User: The target is a bacterial polymerase beta nucleotidyltransferase domain-containing protein: MNYQPYIDRLKKEKEKEKKLRANRRRRALEVAKELSTLLKNEFGAKKVYLFGSSLSNDTFYLHSDIDLGVEGIAPEKYLRALYEVNALHHGFKVDLIDLETCDDYLKRRILTKGREL

The starting antibody Fv is: VH: DVQLQESGPSLVKPSQTLSLTCSVTGDFYGLEQWSWIRKFPGNRLEYMGYVQIRDDTFYNPSLKSRISITRDTSKNQYYLDLNSVTTEDTATYYCANNRLGYWGQGTLVTVSA VL: DIVLTQSPATLSVTPGNSVSLSCRASQSVRGRLHWYQQKSHESPRLLIKYSHMRESGIPSRFRGRGRGTRFRLSINSVETEDFGMYFCQQSSTDPRTFGGGTKLEIK

The predicted pose of the binder on its target:
Amino acid sequence: MNYQPYIDRLKKEKEKEKKLRANRRRRALEVAKELSTLLKNEFGAKKVYLFGSSLSNDTFYLHSDIDLGVEGIAPEKYLRALYEVNALHHGFKVDLIDLETCDDYLKRRILTKGREL
Amino acid sequence: DVQLQESGPSLVKPSQTLSLTCSVTGDFYGLEQWSWIRKFPGNRLEYMGYVQIRDDTFYNPSLKSRISITRDTSKNQYYLDLNSVTTEDTATYYCANNRLGYWGQGTLVTVSA
Amino acid sequence: DIVLTQSPATLSVTPGNSVSLSCRASQSVRGRLHWYQQKSHESPRLLIKYSHMRESGIPSRFRGRGRGTRFRLSINSVETEDFGMYFCQQSSTDPRTFGGGTKLEIK
Repeated sequence: MNYQPYIDRLKKEKEKEKKLRANRRRRALEVAKELSTLLKNEFGAKKVYLFGSSLSNDTFYLHSDIDLGVEGIAPEKYLRALYEVNALHHGFKVDLIDLETCDDYLKRRILTKGREL
Repeated sequence: DVQLQESGPSLVKPSQTLSLTCSVTGDFYGLEQWSWIRKFPGNRLEYMGYVQIRDDTFYNPSLKSRISITRDTSKNQYYLDLNSVTTEDTATYYCANNRLGYWGQGTLVTVSA
Repeated sequence: DIVLTQSPATLSVTPGNSVSLSCRASQSVRGRLHWYQQKSHESPRLLIKYSHMRESGIPSRFRGRGRGTRFRLSINSVETEDFGMYFCQQSSTDPRTFGGGTKLEIK
């Protein structure tokens, strides 16, 4: 039995999956920039950071969330901000971490490994 | 890449139902809404409505109960039905994604006796 | 519905000159105002989203600004490929609505 056609098919499927992940990550980055603008303009955010799996093609999966850390949103506006960033129908789940109230270890990891938008 | 293509009749008689299909190909994974927009003679654009993945819909109140937007997820096709058309419904019809960054080529539909 | 009023209806310009197109909303749309270009026999093309964010691939000579009810699209050093229709569109309140358009034409 010749296994080469099976090996070739598996390689082709891996390359196709890589392209899909890269394309999804590109869309996630575009959406994250839009969300940063909305958070700053409509909710008073001073700084917005992208973190988590969306920072790298190697770690980004087709169903990965967008993870944002924020500073400057007034406490009474935070839940509305979280709702609105998820209500825009962009196709991603958005985690919004308030850097002013989260635990110090998470805050430090976001500030050191994240990317300011 | 996402590609959208409208198809359907180019001529419809008054009082009939206008039915159009939007076929979506390419990398549409994670997109939740597909929209219909029309452009009247004289360059006026009207947002008609959308459908999303759970069959939730929005219809422009100006179209009232005349409009229906449905989908077939197995074919990646989205359908516009506009009932009881008049000559005022003559327009170029477009399908587009949620954020209106991807548009089909448009299809001109003339409503005439 | 939110009414978007674009002015002028037609704008004649010599290539190389700069222009500014206006869009006024009947009520605040915050920053949820977008700009489209449509050339003859083509589909609308998204240029600017959320008042000032250029879509990928849009030349930097296109700049958007505004907030609330008053918005502008500027085109620095108009090129021959820029002639056509320009529409604003709001997404703050359903139904989404478009302006009546500005035709940019060669002088």

Where do they meet?

Expert: The site is largely helical. The light chain faces the target's acidic E34, E42 and E84, while the heavy chain covers target R24, R27 and the loops around H63 and H89. Numbering is sequential along each chain. Every structure and binding outcome here is computed, not measured.

User: What does light-chain G31S+H52N+S92L do?

Expert: Beforehand, G31 grazes target E42, H52 grazes target T37 and N41, and S92 has no steady partner. The variant is a large predicted gain and becomes the running best. Light-chain S31 packs against target N41 and E42 and hydrogen-bonds to E42, while light-chain N52 hydrogen-bonds to N41. Light-chain R30 adds a salt bridge to target E84, and light-chain L92 stays unengaged. Small polar groups probably suit this helix face, though no substitution is isolated.

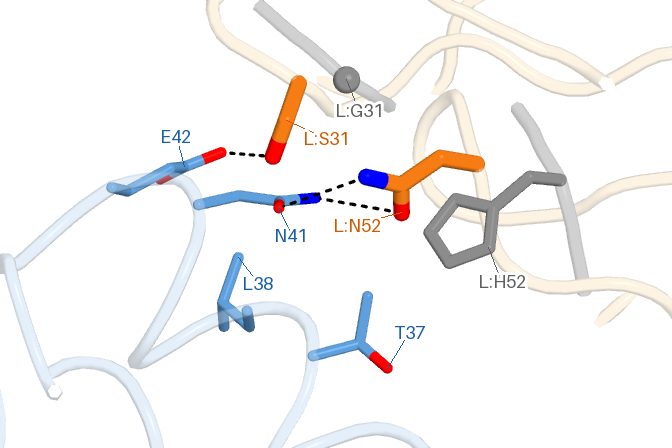
Light-chain G31S+H52N beside target T37, L38, N41 and E42, with old side chains gray, new ones orange and target residues blue. The close-ups each come from a single predicted structure, whose polar contacts are dashed; some don't hold up in repeat predictions, and the text doesn't count them.

User: And heavy-chain L31Y+N98H?

Expert: L31 rests against target R27, and N98 brushes target L88 and H89. The pair is predicted to be harmless but no better, so the running best stays. Heavy-chain Y31 only skims target R24, and heavy-chain H98 keeps the same faint contacts, suggesting that neither ring adds much.

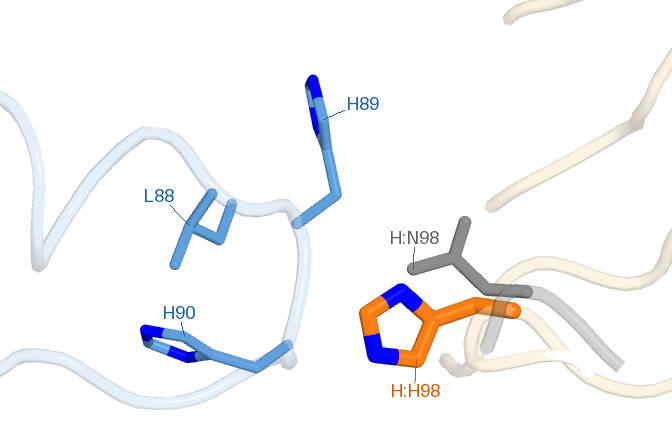
Heavy-chain N98H beside target L88, H89 and H90.

User: What about heavy-chain F28D+L31Y?

Expert: F28 has no stable target contact, while L31 leans on target R27. The calculation disfavors this variant, even though heavy-chain Y31 packs against target R24 and G91 and hydrogen-bonds to H63. Since L31Y is tolerated alongside N98H, suspicion falls on F28D.

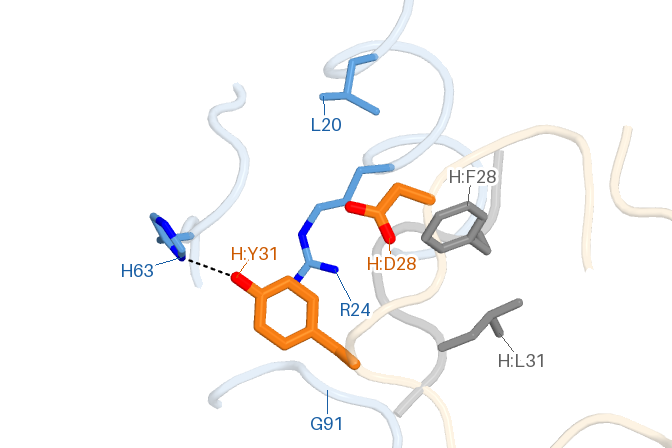
Heavy-chain F28D+L31Y with target L20, R24, H63 and G91, the old binder laid onto the new pose.

User: How does light-chain R30K+K49T fare?

Expert: R30 forms salt bridges with target E42 and E84, and framework K49 forms one with target E34. The result is a large predicted loss, with no reliable placement of the antibody. Lysine may not span two carboxylates as arginine does, and threonine has no charge, so either could be responsible.

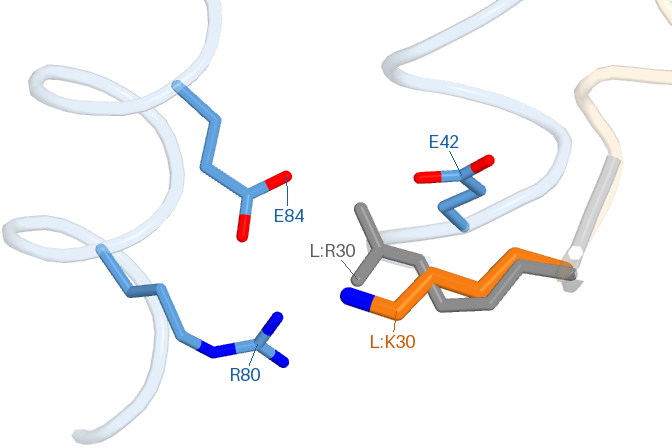
Light-chain R30K beside target E42, R80 and E84.

User: And heavy-chain G30N + light-chain R30Q?

Expert: The glycine lightly touches target H90 and G91, and the arginine pairs with target E42 and E84. This is computed to be strongly unfavorable, and the binding geometry is uncertain. Losing that arginine is again a plausible cause, although replacing glycine could also strain the heavy-chain loop.

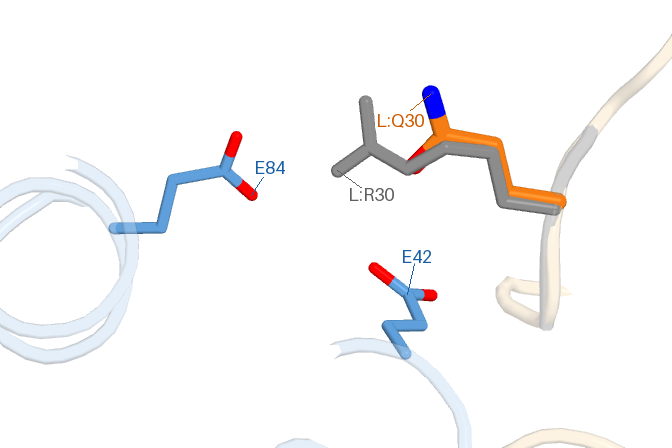
Light-chain R30Q with target E42 and E84, the variant laid onto the earlier pose.

User: What happens with heavy-chain D55G + light-chain E55A?

Expert: These acids, in CDR-H2 and CDR-L2, make no lasting target contact. The variant is predicted to be helpful and becomes the running best. Neither replacement engages the target, so contacts do not explain it. Shedding two negative charges might ease the approach to the acidic patch.

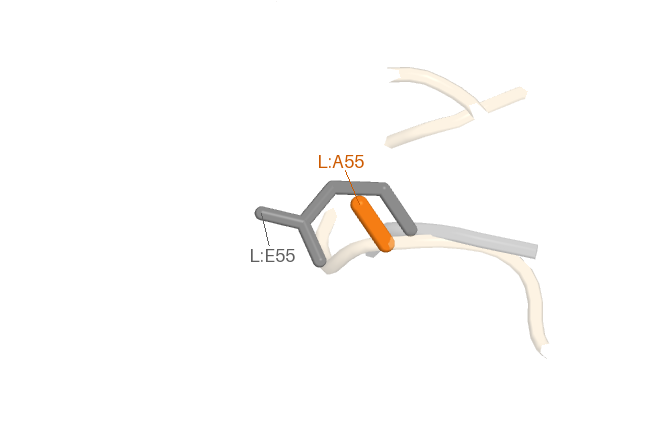
Light-chain E55A, with no target residue close enough to draw.

User: What about heavy-chain Q52D+N98H?

Expert: Q52 just reaches target H89, and N98 hydrogen-bonds to the backbone of target L88. The prediction is essentially unchanged, and the running best stands. Heavy-chain D52 has no steady partner, while heavy-chain H98 lies against target H89, perhaps offsetting the lost hydrogen bond.

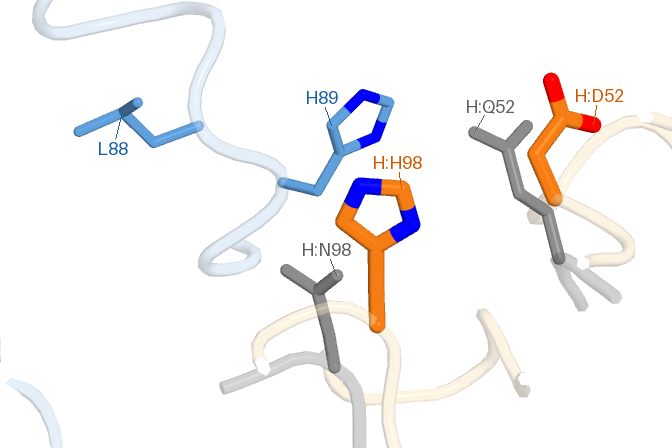
Heavy-chain Q52D+N98H beside target L88 and H89.

User: And heavy-chain F28D+Q52D+N98H?

Expert: F28 starts without a steady contact, Q52 near target H89, and N98 bonded to target L88. This is a predicted loss. Heavy-chain D28 grazes target R27, and heavy-chain L31 shifts from target R27 to R24. Only F28D separates this variant from the previous one, so it accounts for the difference. The phenylalanine may support the shape of CDR-H1.

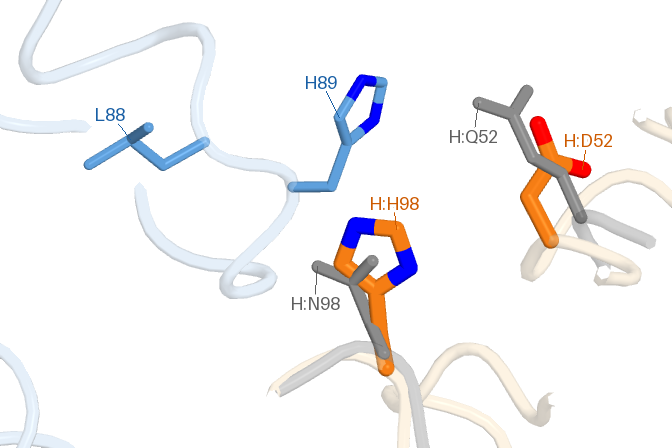
Heavy-chain Q52D+N98H with target L88 and H89.

User: How about heavy-chain Y29F + light-chain M53L?

Expert: The tyrosine packs against target R24 and L62 and hydrogen-bonds to H63, while the methionine lies across target K33, E34 and T37. The calculation favors the pair, which joins the running best. Heavy-chain F29 trades that hydrogen bond for packing, light-chain L53 keeps the same neighbors, and light-chain R67 gains a hydrogen bond to target N41. A nonpolar ring and a less flexible leucine may fit these surfaces better.

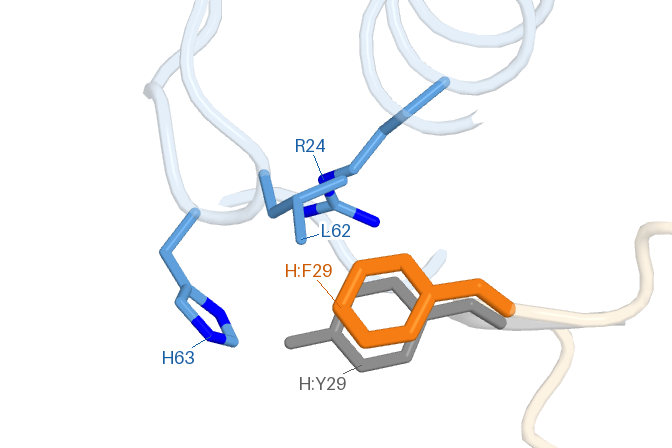
Heavy-chain Y29F beside target R24, L62 and H63.

User: What of heavy-chain L31Y+N98H + light-chain L53M?

Expert: The old residues touch target R27, L88 and the K33, E34 and T37 patch, respectively. The combination is computed to be unfavorable. The tyrosine and methionine keep those partners and the histidine meets target H89, but heavy-chain D1 and D27 lose their salt bridges to target R27. The heavy-chain pair is neutral in an earlier background, which points tentatively to L53M.

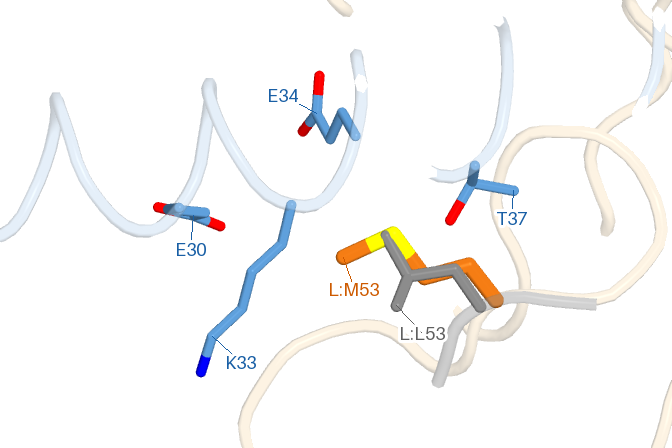
Light-chain L53M beside target E30, K33, E34 and T37.

User: And heavy-chain F28D+N98H?

Expert: F28 now skims target R27, and N98 bonds to the backbone of target L88. The variant is predicted to be harmful. Both replacements make only glancing contact, and target R27 loses its salt bridge to heavy-chain D1 and its packing with heavy-chain L31. That again fits a supporting role for the phenylalanine.

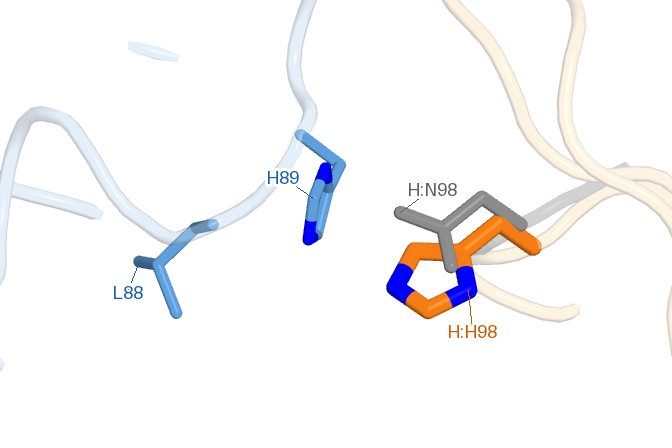
Heavy-chain N98H beside target L88 and H89.

User: What does heavy-chain G101N + light-chain L53M give?

Expert: The glycine, in CDR-H3, has no regular partner, and the leucine covers target K33, E34 and T37. A predicted loss follows. The asparagine brushes target E30 and the methionine covers the same patch, but light-chain R67 loses its hydrogen bond to target N41. A second setback involving L53M suggests leucine is preferable, without isolating it.

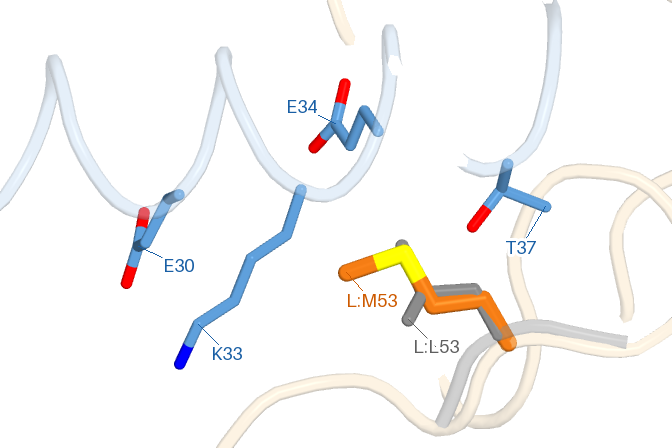
Light-chain L53M with target E30, K33, E34 and T37.

User: How about heavy-chain D27G+R99N + light-chain S31H?

Expert: Heavy-chain D27 bonds to target N23 and R27, heavy-chain R99 pairs with target E34, and light-chain S31 hydrogen-bonds to target E42. The calculation strongly disfavors this variant. Glycine makes no steady contact, asparagine scarcely reaches target E34, and histidine only packs against target N41. Losing two salt bridges and several hydrogen bonds together is the likely reason.

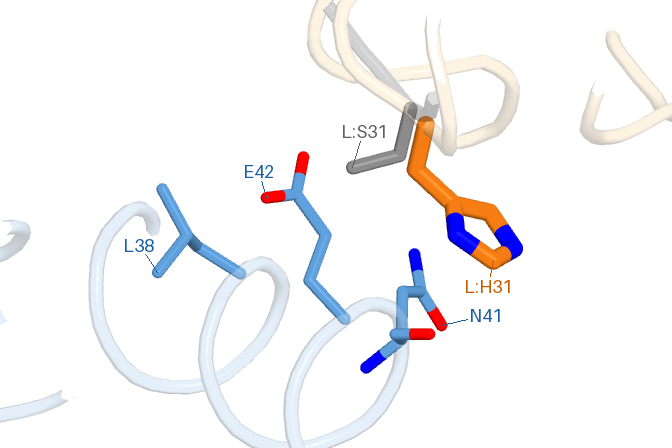
Light-chain S31H beside target L38, N41 and E42.

User: And heavy-chain D27S+N98D + light-chain S31Q?

Expert: The aspartate engages target N23 and R27, the asparagine target L88, and the serine target N41 and E42. The predicted loss is large, leaving no trustworthy pose. Plausibly D27S removes a charge pair, N98D removes a hydrogen-bond donor, and S31Q crowds the helix, but their effects cannot be separated.

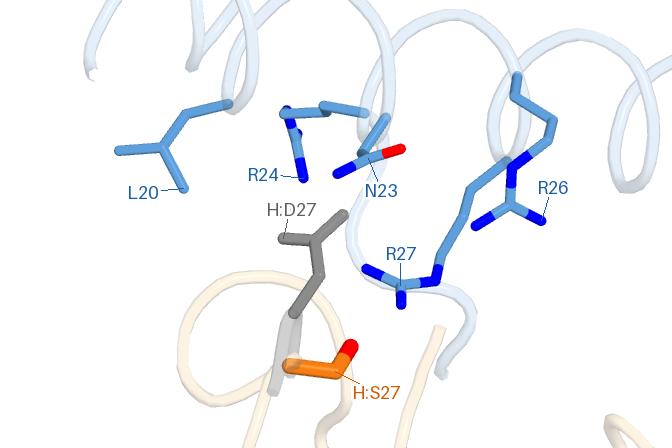
Heavy-chain D27S with target L20, N23, R24, R26 and R27, the variant laid onto the earlier pose.

User: What about heavy-chain D27E+L31F + light-chain Y50R?

Expert: Heavy-chain D27 and L31 both meet target R27, while light-chain Y50 rests on target E34 and has a backbone hydrogen bond with N41. This is predicted to be very harmful, and the new contacts cannot be read reliably. The longer acid or bulkier ring may fit poorly, or the arginine may repel neighboring light-chain K49.

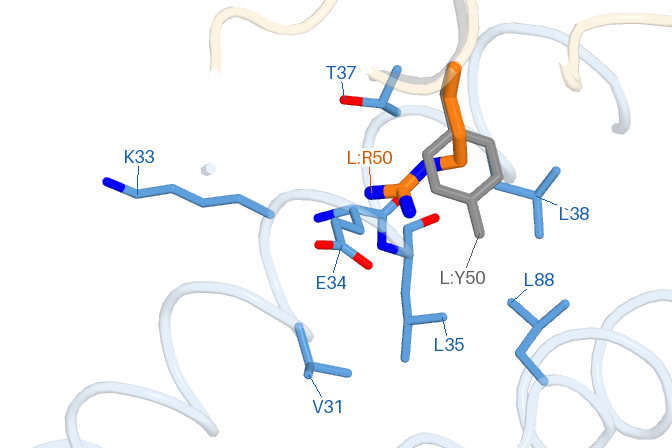
Light-chain Y50R with target residues including E34, T37 and L38, the variant laid onto the earlier pose.

User: Which design is best overall, and what does this target want?

Expert: The best carries heavy-chain Y29F+D55G and light-chain G31S+H52N+M53L+E55A+S92L, a large predicted gain over the start with a confidently modelled interface: VH: DVQLQESGPSLVKPSQTLSLTCSVTGDFFGLEQWSWIRKFPGNRLEYMGYVQIRGDTFYNPSLKSRISITRDTSKNQYYLDLNSVTTEDTATYYCANNRLGYWGQGTLVTVSA VL: DIVLTQSPATLSVTPGNSVSLSCRASQSVRSRLHWYQQKSHESPRLLIKYSNLRASGIPSRFRGRGRGTRFRLSINSVETEDFGMYFCQQSLTDPRTFGGGTKLEIK

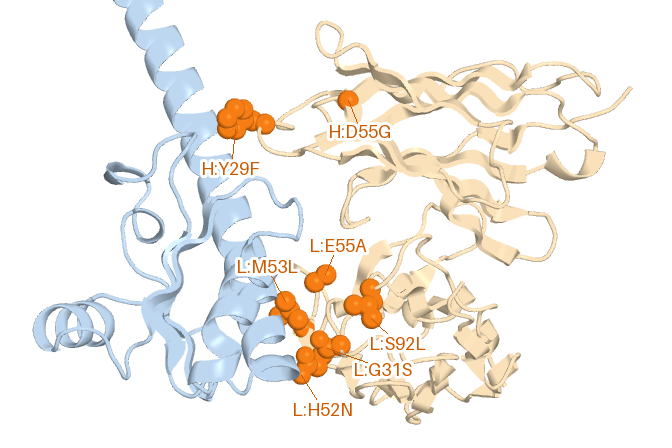
The final complex, target pale blue and binder pale orange, with side chains that differ from the start as orange spheres.

The predictions favor positive charges facing the target's acids: light-chain R30 and R32 at target E42 and E84, and light-chain K49 and heavy-chain R99 at target E34. Target R27 is met by acidic heavy-chain D1 and D27. Small polar light-chain S31 and N52 suit target N41 and E42. Packing comes from light-chain Y50 and L53 around target E34, and heavy-chain F29 against target R24, L62 and H63.

They also favor uncharged residues at position 55 of both chains, and tolerate heavy-chain N98H. They argue against heavy-chain F28D, disturbing the salt bridges, enlarging light-chain S31 or restoring light-chain M53, although only F28D is isolated by a direct comparison.